The binder covers a patch of bacterial O-succinylbenzoic acid–CoA ligase that runs from a group of β-strands, across a glycine-rich turn and a neighbouring loop, to a helix bearing an arginine and a tyrosine. It is a 91-residue minibinder that meets this surface with two helices. All structures and binding outcomes here are computer predictions, and none has been measured.

Target sequence: MHSDFRLNGVSYDRDHLLSYAHELSNEKQEYLSELGRFILDWFSDDPDLVLQTSGSTGKPTQILAPKTMLSASAMTTIKAFNLQPKQQALLCLPVRHIAGKMMLIRALLAGLWIDIIEPTATLGVSKTYDFTAMTPHQLHNSIDHIDQFKQIIVGGAPVDDSLRAAVKGHASRIFSTYGMTETYSHVALQNLSKGERQYTAVGDVTFYMQGDALVVHAPHIGIEKLITTDCVDLISPTEFVWRGRSDYVINSGGIKLHPEQIEKVLSAVISVPFFVFGKPDKQLGQSLSIVFEGQAPNQIKRIISKLDTLSRYEKPKDYFVLSHFVRANGKILRHQTLQTIDFS

Starting binder sequence: KTKAEKLAELAQELKEEIEQFFDNLGKHQRVFEDDLDEILNSDDDLSEEEIEEKIKDAQEDYIEAQKDFIEQNVPEIYNKYTINAMFILRN

Backbone model:
């Protein structure tokens, strides 16, 4: 723990911080009791923390994260953002998630003066901060007050084009983050304030490809080879543009179609739930198809055919309607949903 | 494995990907040939002008497919294999 560290305006030595963490662990508010338990776990004699991955696949998993590697990851961010002792930081994310944990670890190592608030979608803060981490939803709700934050990292969900436009050119340094629980924090940054589309490696990180998937090499955090589910356009060993998930890509005669990008364009003209998928095709292997929940919008085939924001091969060949999509935890289960359709 | 062995494996992967590249070009050509056969062997109800318009549409689809395929795949293959080679040489 850095000697300049403060939590909510209070300076602690180790023993006083641990006593406070025991008090926090008994708080009724979940974000405080989680904070207390995390502080106790961080300062325990166990060399590892147990982290849980997000439920993006529908199956949360656990990983053991060495505290030495979490510290190495935190130091990478401290160096990248030139974080100095006594700088003001805001923790507005739950510490049950790695993004929240890493904000506190950075503050402990760099001697930041960190304030902790309830992690809500709208942040009610009146002071300025040198550094914070937000979700895209929190960033959207903070647009009118973004100058309260000198540097912002954004993660946990994709940043849409409207939010990118809203922050482009802003004096605050705002970055989209690329990373996963297995990397403990981000391994690449995209400068949203400059309007960058590429992610650039941060720390001792290089990228390469295995098949259609991005591979992360990050020896400073103990990662020799991490094969991701991300499909990217590599620009250099340290720079890429993210395109989509490698397991979602539709390969139509060797033309790679990314459902996420096509759906983003189509969401401007489709108001019902939908997604695109690859239907088996004798000649091309797959052909692009679309499925709607409930009903197809009026004249949607004609509307899509006239879009100039999609190439001919990014326009669906076949159209389907289902009464209901299969869901878990609010997410559409695409493969299970498609199993309810008879593709003859 | 030595660096030389890793580079030889990468070169073999590149060769296989180049072969796949040309096979995929062939798929788009076969789609066009099949479209042309369907147009020319359709029922006698189509006018000469309707047949010419359908042939033109099929040609435009074929040209756009070839353009999209080449523009996506050529840079992707170049970058992937040059970057993977640089990684092997440095590690």

Each step makes one or more substitutions in the template, which is the best binder so far and initially the starting sequence.

N79W, in binder helix 2, is predicted to be harmful. The asparagine hydrogen-bonds to the backbone of target L234, whereas the tryptophan variant cannot be placed reliably on the target. The bulky, rigid ring may fit poorly against this strand, though there are no new contacts to confirm that. The template is unchanged.

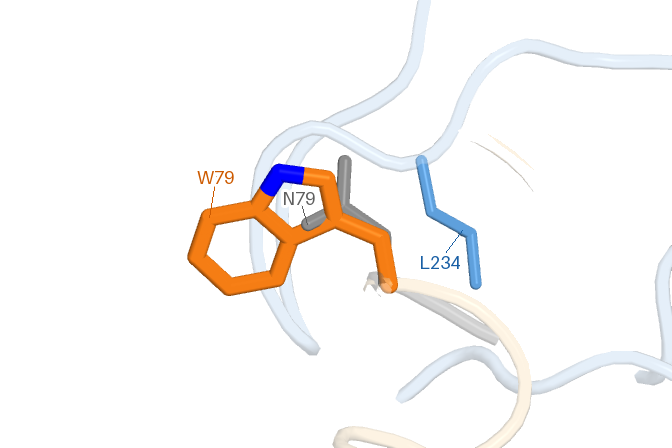
N79W beside target L234, with the old side chain in gray, the new one in orange and the target in blue. In every panel, a dashed line is a polar contact in that particular model; some don't hold up in repeat predictions, and the text doesn't count them.

N24E/F87L/N91H is predicted to be very harmful. In the template, N24 of helix 1 lies against target G253 and G254, F87 of helix 2 rests on target Y208 and H217, and the terminal N91 grazes H217. The variant has no dependable binding arrangement and is dropped. Disturbing two separate parts of the interface could explain the large loss, but the blame cannot be assigned to one substitution.

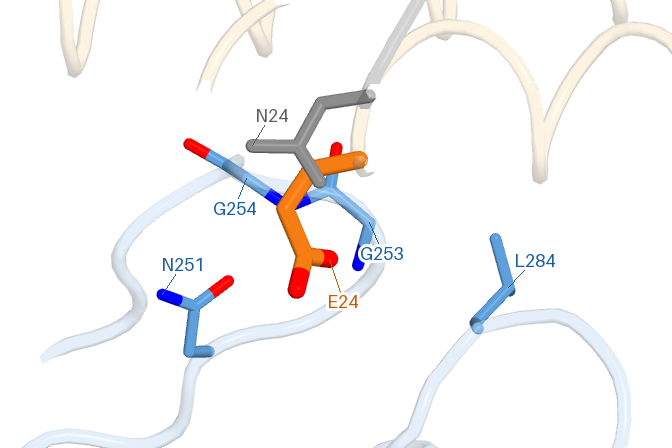
N24E, with the variant laid onto the template's pose, near target N251, G253, G254 and L284.

For N91Y, the prediction is that the change is harmless but brings no gain. Tyrosine settles against target H217, which the asparagine only brushes. A contact made from the end of the chain may be too mobile to add much, and the template keeps N91.

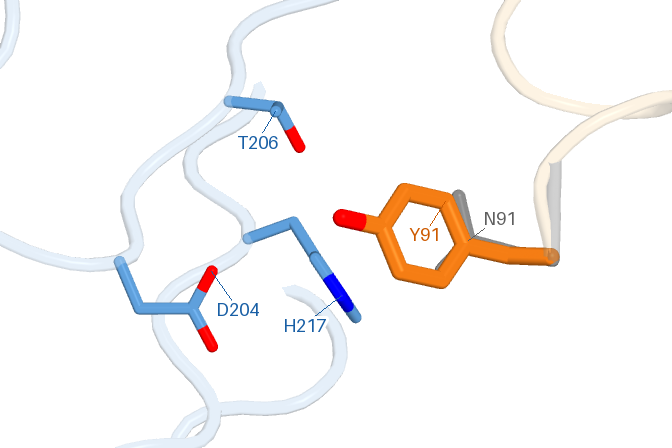
N91Y with target D204, T206 and H217.

D34E, in helix 1, leaves predicted binding about the same. Both acids hydrogen-bond to target Q283, and the longer glutamate also lies against it. The position seems to accept either length as long as the carboxylate reaches the target amide. D34 stays.

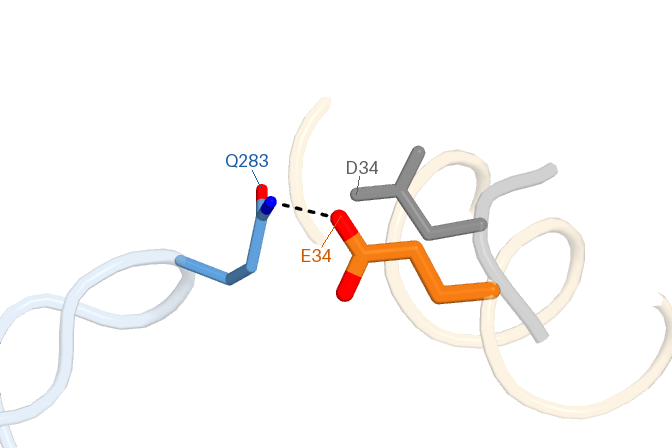
D34E next to target Q283.

K80E, in helix 2, comes out as very harmful to predicted binding. Lysine leans on target M209 and hydrogen-bonds to the backbone of G211; with glutamate, no convincing complex emerges. A glutamate side chain cannot donate a hydrogen bond to a backbone carbonyl, and its charge may be repelled by nearby target D212. The template retains K80.

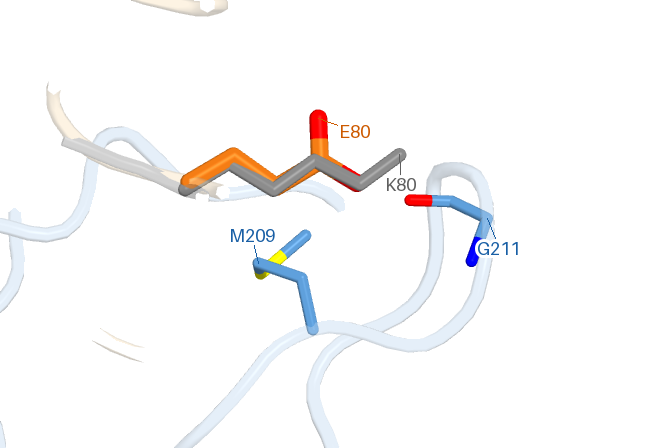
K80E with target M209 and G211.

I83V is predicted to be harmless, with no real change either way. Valine is one carbon smaller, yet from helix 2 it touches the same target residues: Y208, L234, S236 and P237. Either branched hydrophobic side chain appears to serve this patch, and I83 remains.

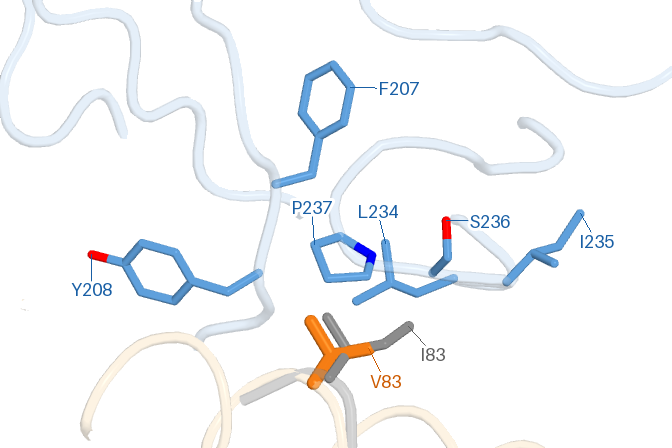
I83V among target Y208, L234, S236 and P237.

D68A, in helix 2, is predicted to be helpful. The aspartate makes only glancing contact with target S311 and Y313, while alanine sits against Y313. A plausible reading is that a methyl group suits the aromatic surface better than a carboxylate, which is costly to remove from water without a good partner. The gain comes even though binder E64 loses its salt bridge to target R312. This variant becomes the template.

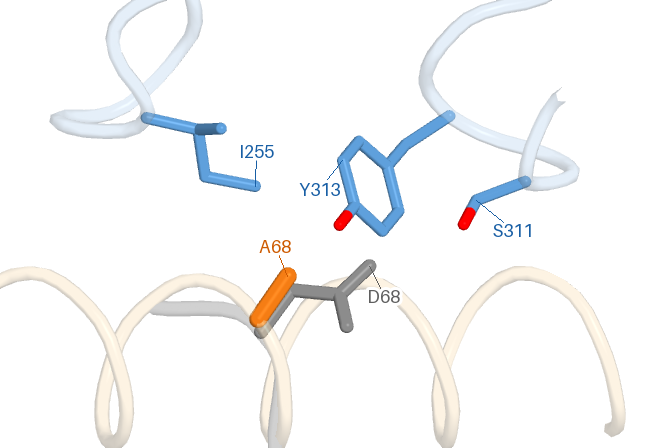
D68A with target I255, S311 and Y313.

Together, the helix 2 substitutions E60L/E76H/N79R are computed to be helpful. Binder position 60 trades a salt bridge with target R312 for leucine packing against the same residue. Binder E76 has a salt bridge to target K256 but also sits near the like charge of D212; histidine has neither interaction and only skims target M209, D212, V232 and D233. Binder R79 gives up the hydrogen bond to the backbone of target L234 and lightly touches L234 and I235.

Nonpolar packing and relief of repulsion may outweigh the lost polar bonds, but the contributions cannot be separated. The bond at position 79 is evidently dispensable in this combination, which suggests that N79W suffers from more than its loss. All three substitutions enter the template.

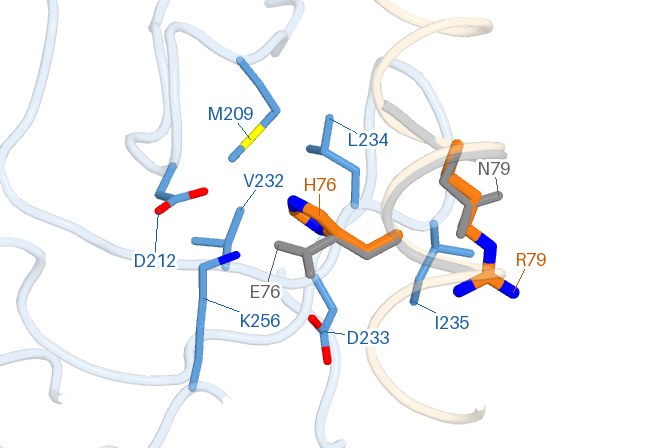
E76H and N79R near target M209, D212, V232, D233, L234, I235 and K256.

The prediction for K80Q is that it is harmful. Glutamine preserves both the contact with target M209 and the hydrogen bond to the G211 backbone, so the contacts do not explain the loss. Charge might: near target D212, lysine fares best, neutral glutamine costs something, and glutamate, on the earlier template, costs much more. K80 is kept.

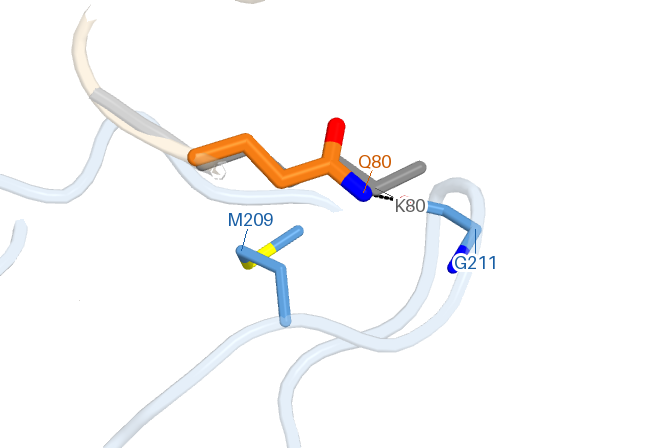
K80Q beside target M209 and G211.

H76R/K80G/R90K is expected to be harmful. Arginine at binder position 76 replaces the light contacts of histidine with a positive charge close to target K256. Glycine at 80 loses the hold on target M209 and G211 and may also loosen the helix. Neither residue at binder position 90 engages the target consistently. The result agrees with the other replacements of K80, although repulsion at 76 could contribute too. None of these is carried forward.

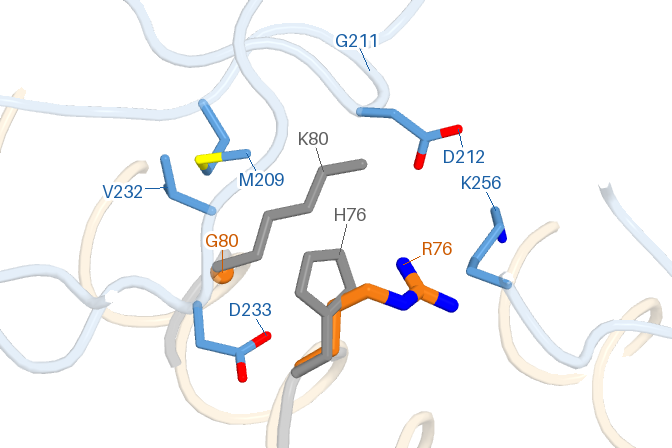
H76R and K80G with target M209, G211, D212 and K256.

With Q72L, in helix 2, the modelled effect is harmful. Glutamine lies along target K256 and hydrogen-bonds to its backbone, while leucine merely grazes I255. The exposed backbone of this strand probably needs a polar partner, which a hydrocarbon side chain cannot supply. Q72 stays in the template.

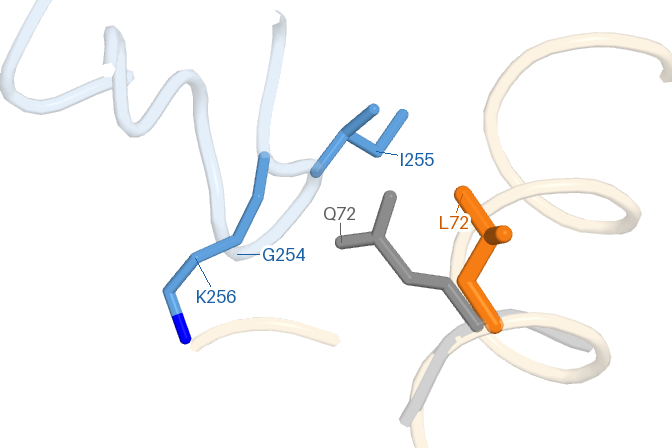
Q72L near target G254, I255 and K256.

Q72I/M86E/F87Y is predicted to be harmful. Isoleucine at 72, like leucine, loses the bond to the target K256 backbone and has only faint contact with I255 and Y313. Binder M86 rests on target P237, which glutamate hardly reaches. Binder Y87 maintains the packing on target Y208 and H217 and adds a hydrogen bond to H217. The losses at 72 and 86 are the likelier causes, but the effect of tyrosine alone is unknown. The variant is set aside.

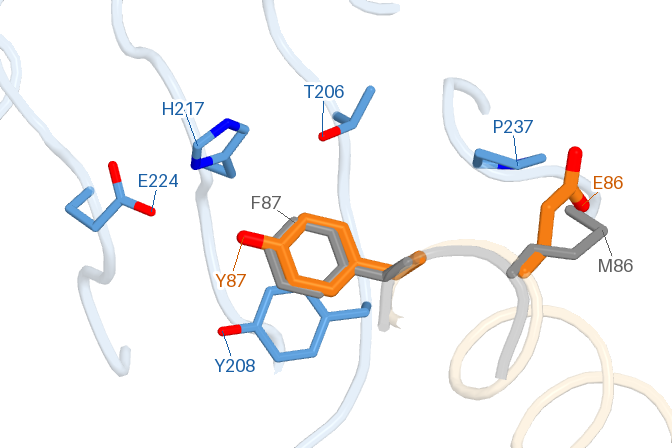
F87Y and M86E with target Y208, H217 and P237.

N24G is computed to be harmful. Asparagine covers target G253 and G254, whereas glycine keeps only a trace of contact with G253. Because these target residues have no side chains, the binder probably has to supply the atoms that fill the gap. Glycine may also destabilize helix 1. The template keeps N24.

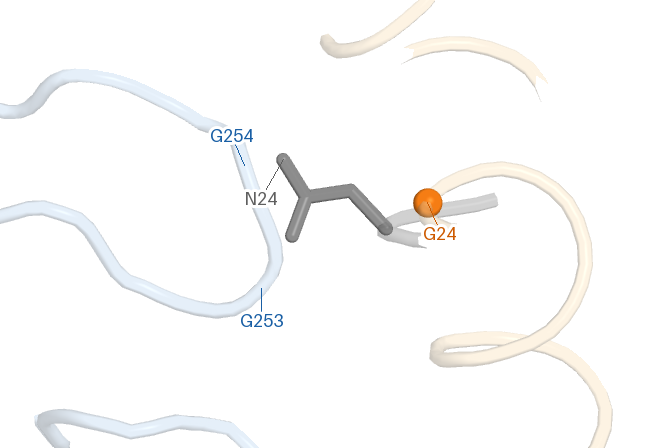
N24G opposite target G253 and G254.

A harmful effect is predicted for F87D. The phenyl ring lies against target Y208 and H217, while aspartate scarcely touches Y208 and loses H217. A short, charged side chain seems a poor match for two aromatic rings, and F87 is retained.

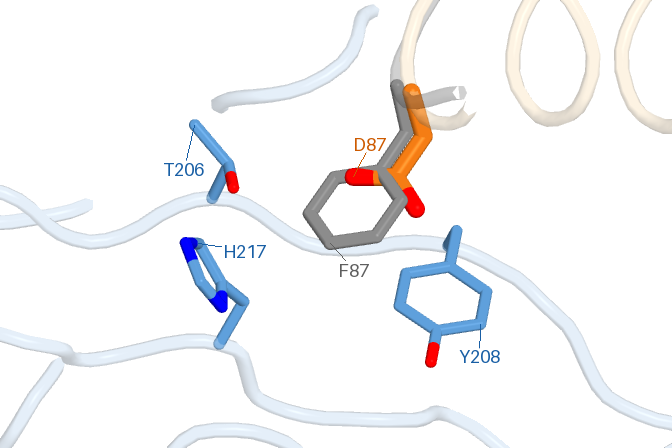
F87D with target T206, Y208 and H217.

F69V, in helix 2, is predicted to be helpful. Phenylalanine contacts target G254 and I255, and valine contacts only I255, but its neighbours gain. Binder A68 and Q72 now also rest on I255, and binder H28 reaches target L284. Q72 stops packing against target K256 while keeping the hydrogen bond to its backbone. The smaller side chain may let both helices settle more closely around the turn. This variant becomes the template.

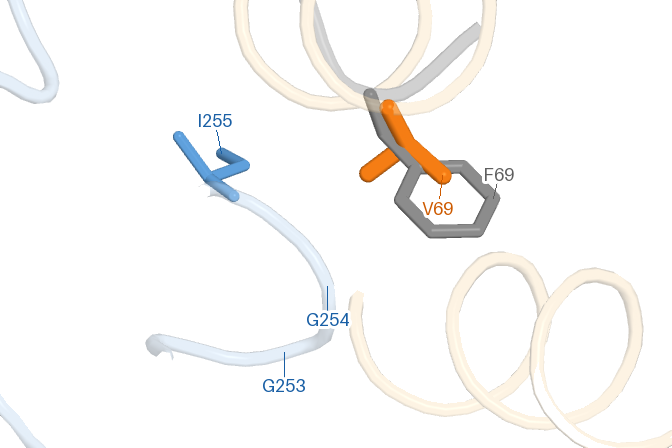
F69V beside target G253, G254 and I255.

The best design of the series carries E60L/D68A/F69V/E76H/N79R. Its predicted binding is far better than that of the starting design, and its interface is modelled with confidence.

Final binder sequence: KTKAEKLAELAQELKEEIEQFFDNLGKHQRVFEDDLDEILNSDDDLSEEEIEEKIKDAQLDYIEAQKAVIEQNVPHIYRKYTINAMFILRN

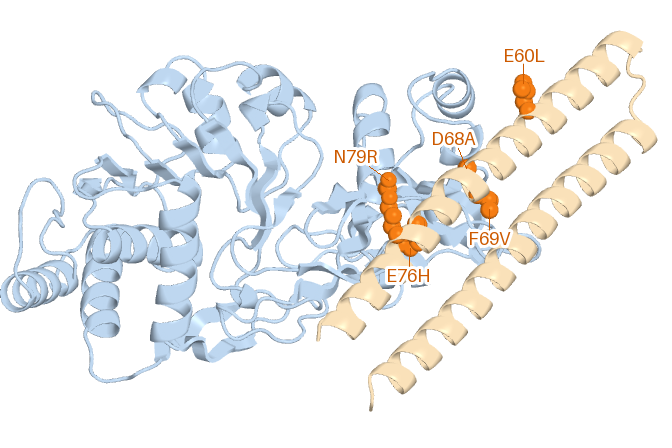
The whole final complex, with the target in pale blue, the binder in pale orange and the side chains that differ from the start as orange spheres.

Along the target's strands, the predictions favor hydrophobic packing flanked by hydrogen bonds to the backbone. Binder position 83 takes isoleucine or valine against target Y208, L234, S236 and P237, and position 87 suits an aromatic ring against Y208 and H217. Lysine is the preferred residue tried at binder position 80, beside target M209 and G211. Binder M86 covers target P237, and binder N84, which is never varied, bonds to the M209 backbone.

Around the target's glycine turn, they favor asparagine at binder position 24, glutamine at 72 to reach the K256 backbone, and small nonpolar residues at 68 and 69 against I255, with 68 also meeting Y313. Binder H28 and N73 bond to the turn's backbone, and binder D57 and D61 form salt bridges with target R312, though none of these four is tested. The combination of binder L60, H76 and R79 is favored as a set, while the extra contacts from D34E and N91Y bring no predicted gain.

The predictions argue against tryptophan at binder position 79, glycine at 24, an aliphatic residue at 72, aspartate at 87, and loss of the positive charge at 80, especially its replacement by an acid.